A lone phenylalanine, following a pair of glutamates on a helix, was the only aromatic residue at our site on GsiA, the ATP-binding protein of a glutathione importer.

Here is the target: MISVQDLERRYTRRDVHALRGVSFDVSAGERFGIVGESGSGKSTLVRLLAALDRPTAGTVSFQRKRIDSLPERKLRFLRSEMQIVFQDPMSSLDPRMRVRDIVSEPLGRRSPERVAELLAAVGLPEDAAMRYPHQFSGGQRQRISIARALAPNPSVLIADEPVSALDVSVRAQILDLLARLVEEFSLTLIFVSHDLGVVRHVCDRVAVMRRGEIVEIGAVDQVYAAPAHEYTRELLAAAPNLRTELARLKGEADA

And here is the starting minibinder, 87 residues long: SEIEELIRQVEELLRRHGDDPEARRVFERNLELLRRYRRRGRRSPALRRFLKILRRAVALPVRKRRLRAMARWLRWYEKALEREEAQ

Here is the predicted structure of the unmutated complex.
């Protein structure tokens, strides 16, 4: 589905070497995690994967077609096939627009039928279509953002820190939603986070990034159980256990 | 055509996985829906989305979670076709 070979990105004006030769593949239907702290190169990698920026060296291919050097007019196919869910739904949802218009925006036309389908898919009532973003919780706004990303019926979804701005109790709901949508729409998921515990919840494989390099890559359960790199062990030690946090919150509610 | 190719692919999956009652049911429902759309001869936005999702699904390993997701998705498209036929 996606192939990345020796990908480099250097911003000479700022003297930043954001990616220092990263390589990996993502299979069709795979849930692939990318984890690292701020400054690791995750955001630069997302932009290059989506052909929103061009690499300094190396290649990105989508379905065996190179996309890293194509002009925008030849990237139209990619704009419908690959969609991004961004970190902060308040920043990405125009507060002046009704939900129906937000969700249908990537279609470039009105489609009440498609909006109803998408709202149902993300677990929102049909009457949500007529409301504005401020009338919803943070978790509901993230569901709206996901619905918008699904509107053009993509094959690849990139979720860029999709739960980092949400309360712990809401995070599991959004992660479960993403897992269900991957199965329902047969999607390939690229999940970007600074939290390895969150990645474990939703991904099959993970690449651990630090300072523009992949320091470890493998099956999520293997990396979690037996991390090979010291940085990976540090990330695990800092990450709260999502399942343990959810059990603690449930126990408090029962009490 | 696209519909004919997908019918052949789903028939192959049915042959390969027909011993599993859940898989057999899901693939039979996909075939019935494809054949109903073929008989209709008219393409709709719902049909285009169904065909795209099904094409991705047939390229992936058969798993119980995916079969259940497909069954849920099939109900939506079955209802969409019924609505179109009533018009």

All structures and changes in binding came from computational prediction, with nothing measured at the bench.

The binder faced the target with its third and fourth helices. Its Ile53 rested on that phenylalanine, Phe185, while its Arg49, Lys52, Arg66 and Arg72 paired with the target's Glu117, Glu81, Glu183 and Glu184, respectively. A script made each candidate from the best design so far, which I'll call the template.

## Candidate 1: position 69

Changing alanine 69 to asparagine, in helix 4, weakened predicted binding. The alanine had nestled against the target's Glu183 and Glu184, and the variant could not be placed reliably. Perhaps there was little room for a larger, polar side chain.

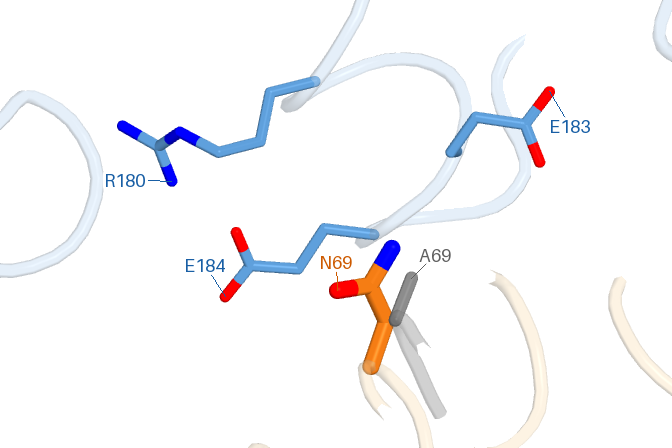
Alanine 69 to asparagine near target Glu183 and Glu184, with the old side chain in gray, the new in orange and target residues in blue. Each close-up shows one of several predicted models, with close polar atoms joined by dashes; the text follows the consensus of the predictions, so the two can differ.

## Candidate 2: position 73

Tryptophan 73 to arginine, also in helix 4, outperformed the template in silico by a wide margin. The tryptophan had only grazed target Glu184. The arginine formed salt bridges with the target's Glu117 and Glu184 and lay against Glu184 and Phe185. A long, positive side chain apparently suited this gap between acids, and the candidate became the template.

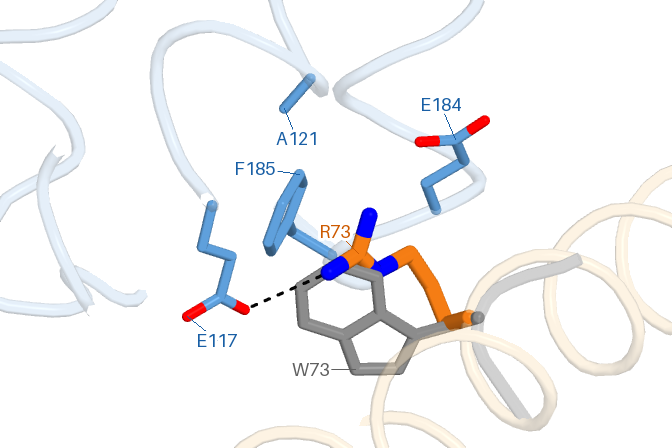
Tryptophan 73 to arginine among target Glu117, Glu184 and Phe185.

## Candidate 3: positions 72 and 77

Arginine 72 to glycine, with tyrosine 77 to phenylalanine, was predicted to destabilize the complex greatly. Position 72 lost its salt bridge to target Glu184, and position 77, lacking its hydroxyl, lost its hydrogen bond and packing with target Glu117. Binder Arg49 also let go of target Glu113. Glycine may have loosened helix 4 too, but we couldn't apportion the blame.

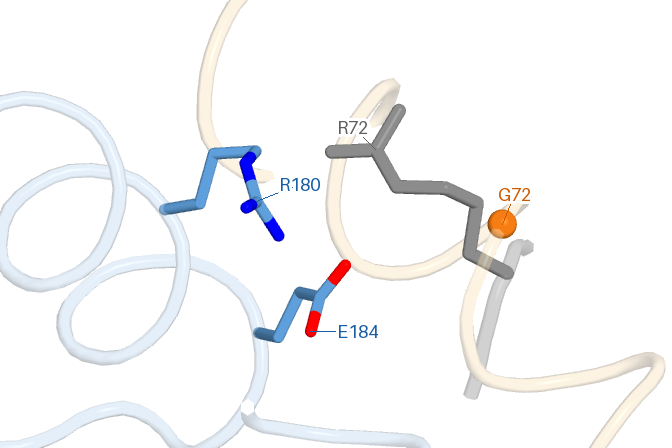
Arginine 72 to glycine beside target Arg180 and Glu184.

## Candidate 4: positions 7 and 76

With isoleucine 7 to glutamate and tryptophan 76 to tyrosine, predicted binding was stronger, and both were kept. Position 7, in helix 1, had no lasting contact either way. In helix 4, the tyrosine gave up the tryptophan's contact with target Ala116, stayed against Glu117 and added a hydrogen bond to Glu113. That bond was a plausible cause, though the change wasn't tested alone.

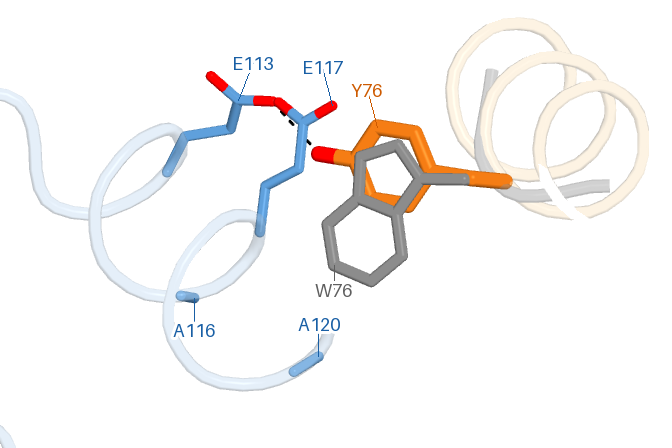
Tryptophan 76 to tyrosine with target Glu113, Ala116 and Glu117.

## Candidate 5: positions 70, 80 and 81

Next came methionine 70 to glutamine, alanine 80 to glutamine and leucine 81 to phenylalanine, which together outperformed the template in silico. None of these helix 4 positions had engaged the target steadily, and afterward only Gln80 did, leaning on target Glu113. Its longer reach may have helped, as might indirect effects of the others. All three entered the template.

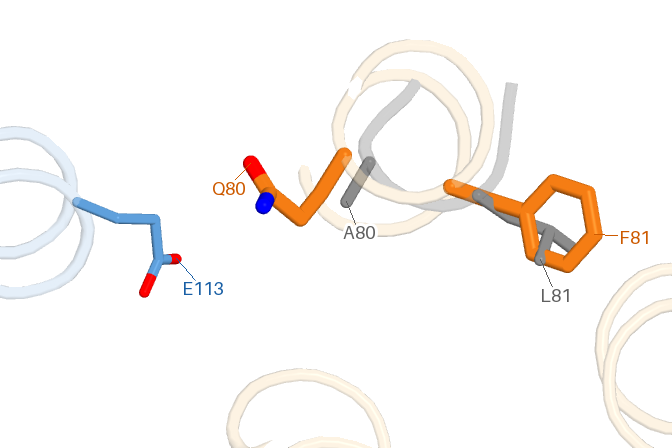
Alanine 80 to glutamine and leucine 81 to phenylalanine, with target Glu113.

## Candidate 6: positions 69, 77 and 80

Alanine 69, tyrosine 77 and glutamine 80 each went to asparagine, and predicted binding was far weaker. The old residues had met the target at Glu183 and Glu184, at Glu117, and at Glu113, respectively. No dependable binding arrangement emerged, so I could only suspect that asparagine was too large at 69 and too short at the others.

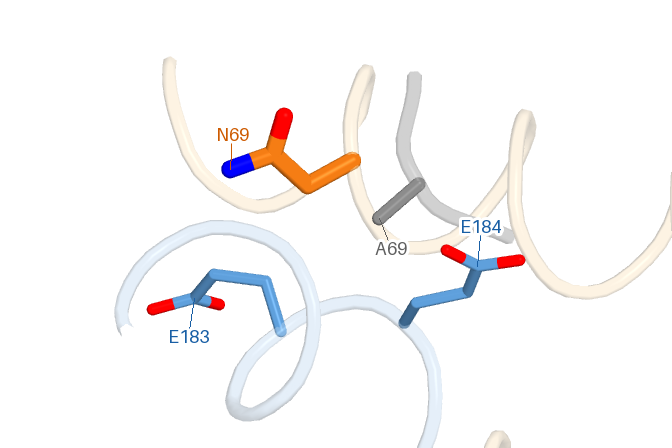
Alanine 69 to asparagine, overlaid on the template's pose, by target Glu183 and Glu184.

## Candidate 7: positions 52, 69 and 73

Lysine 52 to asparagine, alanine 69 to lysine and arginine 73 to serine badly underperformed in silico. The set removed the side chains that bridged to the target's Glu81, Glu117 and Glu184, and added bulk at 69. Either could have hurt, but the binder's placement was too uncertain to read new contacts.

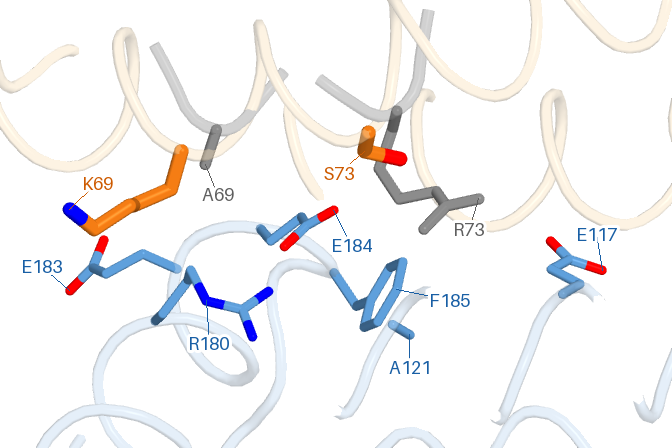
Alanine 69 to lysine and arginine 73 to serine near target Glu117, Glu183, Glu184 and Phe185.

## Candidate 8: positions 53, 60 and 72

Isoleucine 53 to glycine, leucine 60 to tyrosine and arginine 72 to asparagine were predicted to destabilize the complex severely. Previously, Ile53 had covered target Phe185, Leu60 in the binder's loop had touched target Gly29 and Ser186, and Arg72 had paired with target Glu184. Losing hydrophobic cover and charge together was a likely problem, although there was no trustworthy pose to check.

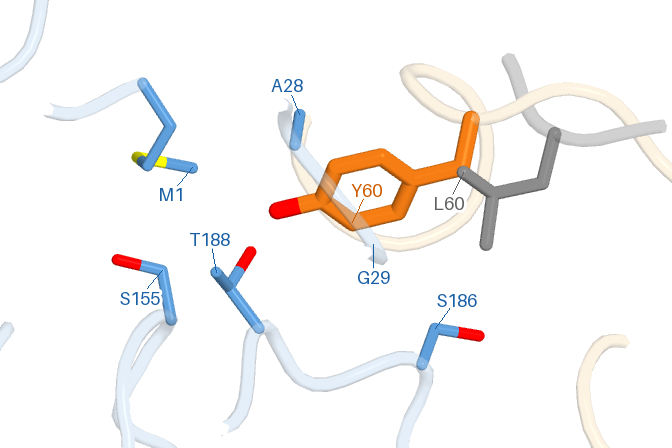
Leucine 60 to tyrosine by target Ala28, Gly29 and Ser186.

## Candidate 9: position 52

Lysine 52 to arginine, in helix 3, gave weaker predicted binding. The arginine kept the salt bridge to target Glu81, and it added packing and a backbone hydrogen bond at target Asn153. The contacts didn't explain the loss.

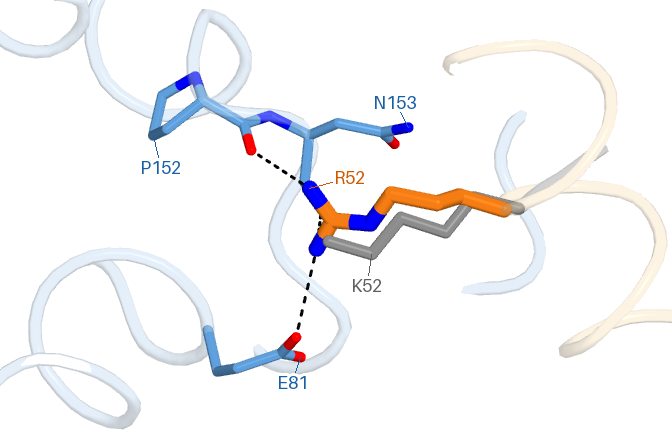
Lysine 52 to arginine with target Glu81, Pro152 and Asn153.

## Candidate 10: position 52 again

Lysine 52 to leucine underperformed in silico. It traded the salt bridge with target Glu81 for packing against Asn153. Elsewhere, binder Arg56 rearranged its hydrogen bonds, and binder Gln80 left target Glu113. Since arginine had also fallen short, charge alone didn't seem to explain the preference for lysine.

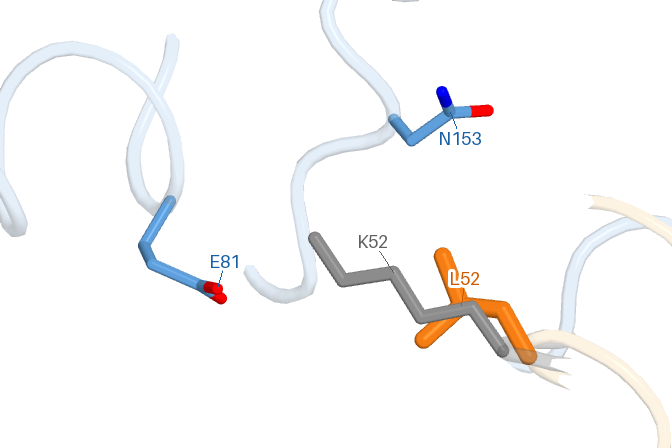
Lysine 52 to leucine beside target Glu81 and Asn153.

## Candidate 11: position 65

Arginine 65 to glutamate, in helix 4, left predicted binding essentially unchanged. The arginine had sat near the like charge of target Arg31, whereas the glutamate just brushed target Glu183. Meanwhile, binder Arg63 approached that same Arg31 and bridged to Glu183, so one repulsion may have replaced another. The template stayed as it was.

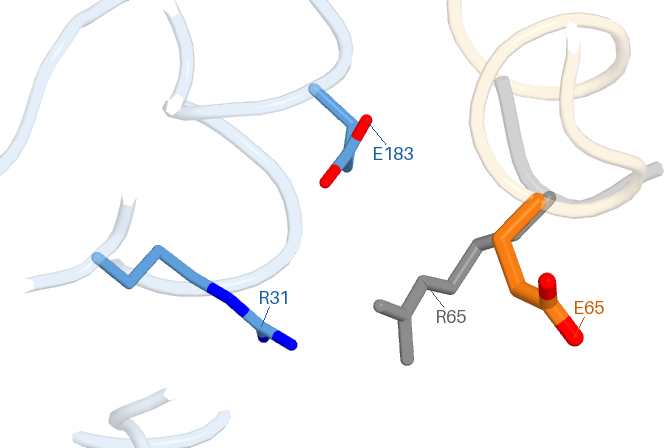
Arginine 65 to glutamate with target Arg31 and Glu183.

## Candidate 12: positions 66, 73 and 76

After arginine 66 to isoleucine, arginine 73 to tryptophan and tyrosine 76 to leucine, predicted binding fell sharply, leaving no convincing pose. Hydrophobic groups had replaced the polar partners of the target's Glu183, Glu117, Glu184 and Glu113. Given candidate 2, the reversal at 73 probably contributed.

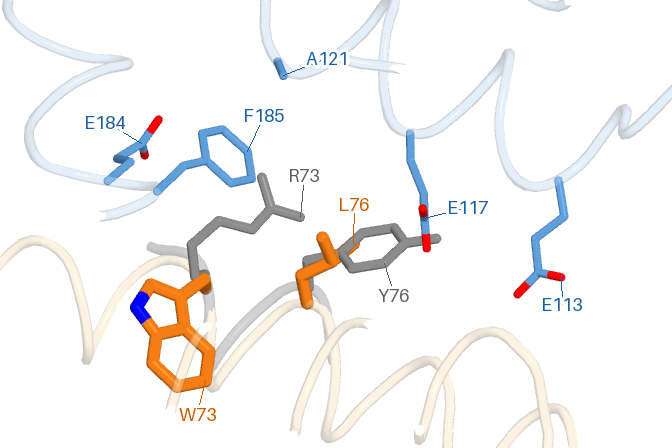
Arginine 73 to tryptophan and tyrosine 76 to leucine near target Glu113, Glu117, Glu184 and Phe185.

## Candidate 13: positions 52, 53 and 80

Lysine 52 to arginine, isoleucine 53 to leucine and glutamine 80 to lysine were predicted to destabilize the complex. Each retained its target partner: Glu81, Phe185 and Glu113, respectively. Binder Arg52 again reached target Asn153, and binder Arg56 shifted a hydrogen bond from the target backbone at Ser186 to that at Asn153. The arginine at 52, unfavorable alone, may have been enough.

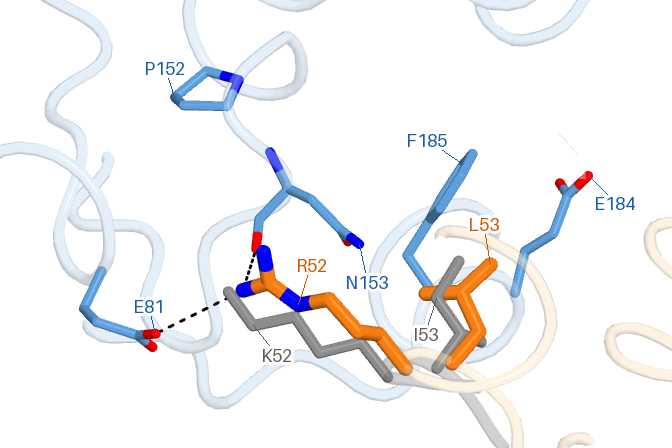
Lysine 52 to arginine and isoleucine 53 to leucine with target Glu81, Asn153 and Phe185.

## Candidate 14: positions 49 and 60

Arginine 49 to leucine, with leucine 60 to phenylalanine, underperformed heavily in silico. In helix 3, leucine removed a like charge near target Arg114 but forfeited the salt bridges to Glu113 and Glu117. Binder Tyr76 and Tyr77 lost their hydrogen bonds to those acids, and Gln80 its contact. Binder Phe60 kept the old packing and added target Ala28, making position 49 the likelier cause, though it wasn't isolated.

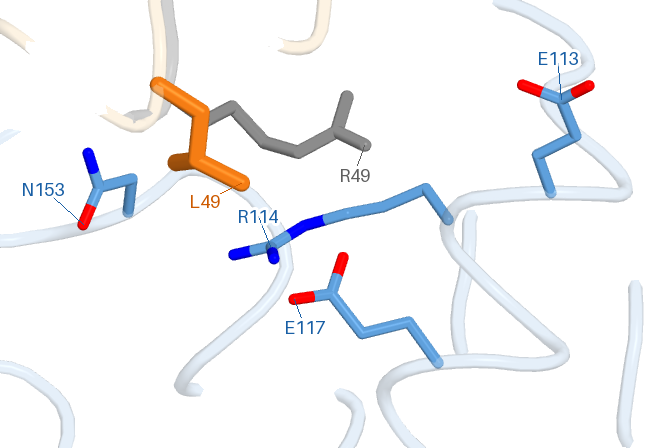
Arginine 49 to leucine among target Glu113, Arg114, Glu117 and Asn153.

## What the predictions favored

The best design was candidate 5, with a confidently modelled interface and far stronger predicted binding than the start. It carried the new residues Glu7, Gln70, Arg73, Tyr76, Gln80 and Phe81.

Here is its sequence: SEIEELERQVEELLRRHGDDPEARRVFERNLELLRRYRRRGRRSPALRRFLKILRRAVALPVRKRRLRAQARRLRYYEKQFEREEAQ

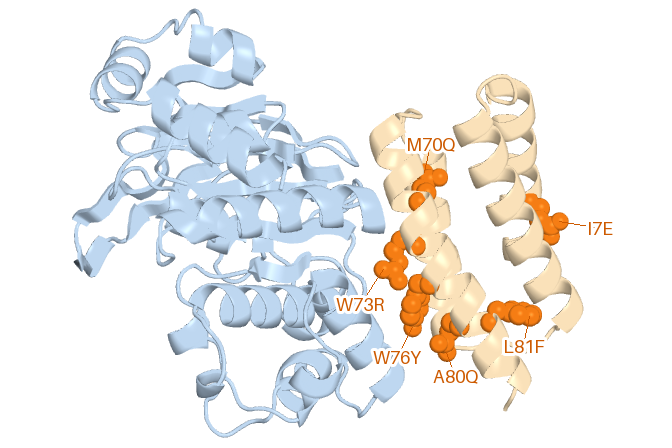
The final complex, with the target pale blue, the binder pale orange and side chains differing from the start as orange spheres.

So what did this target want? The predictions favored long, positive side chains facing its glutamates. The clearest case was binder Arg73, spanning target Glu117 and Glu184. Around it, binder Arg49 paired with target Glu113 and Glu117, Arg66 with Glu183, Arg72 with Glu184, and Lys52 with Glu81.

They also favored hydrogen-bonding tyrosines at binder positions 76 and 77, facing target Glu113 and Glu117, with Gln80 alongside. The binder's small Ala69, hydrophobic Ile53 and Leu60, and backbone-binding Arg56 completed the interface, though Arg56 was never varied.

They disfavored asparagine at 69, and arginine or leucine at 52. The largest predicted losses all came from combined changes, and each stripped a charged or hydrogen-bonding partner from the target's glutamates.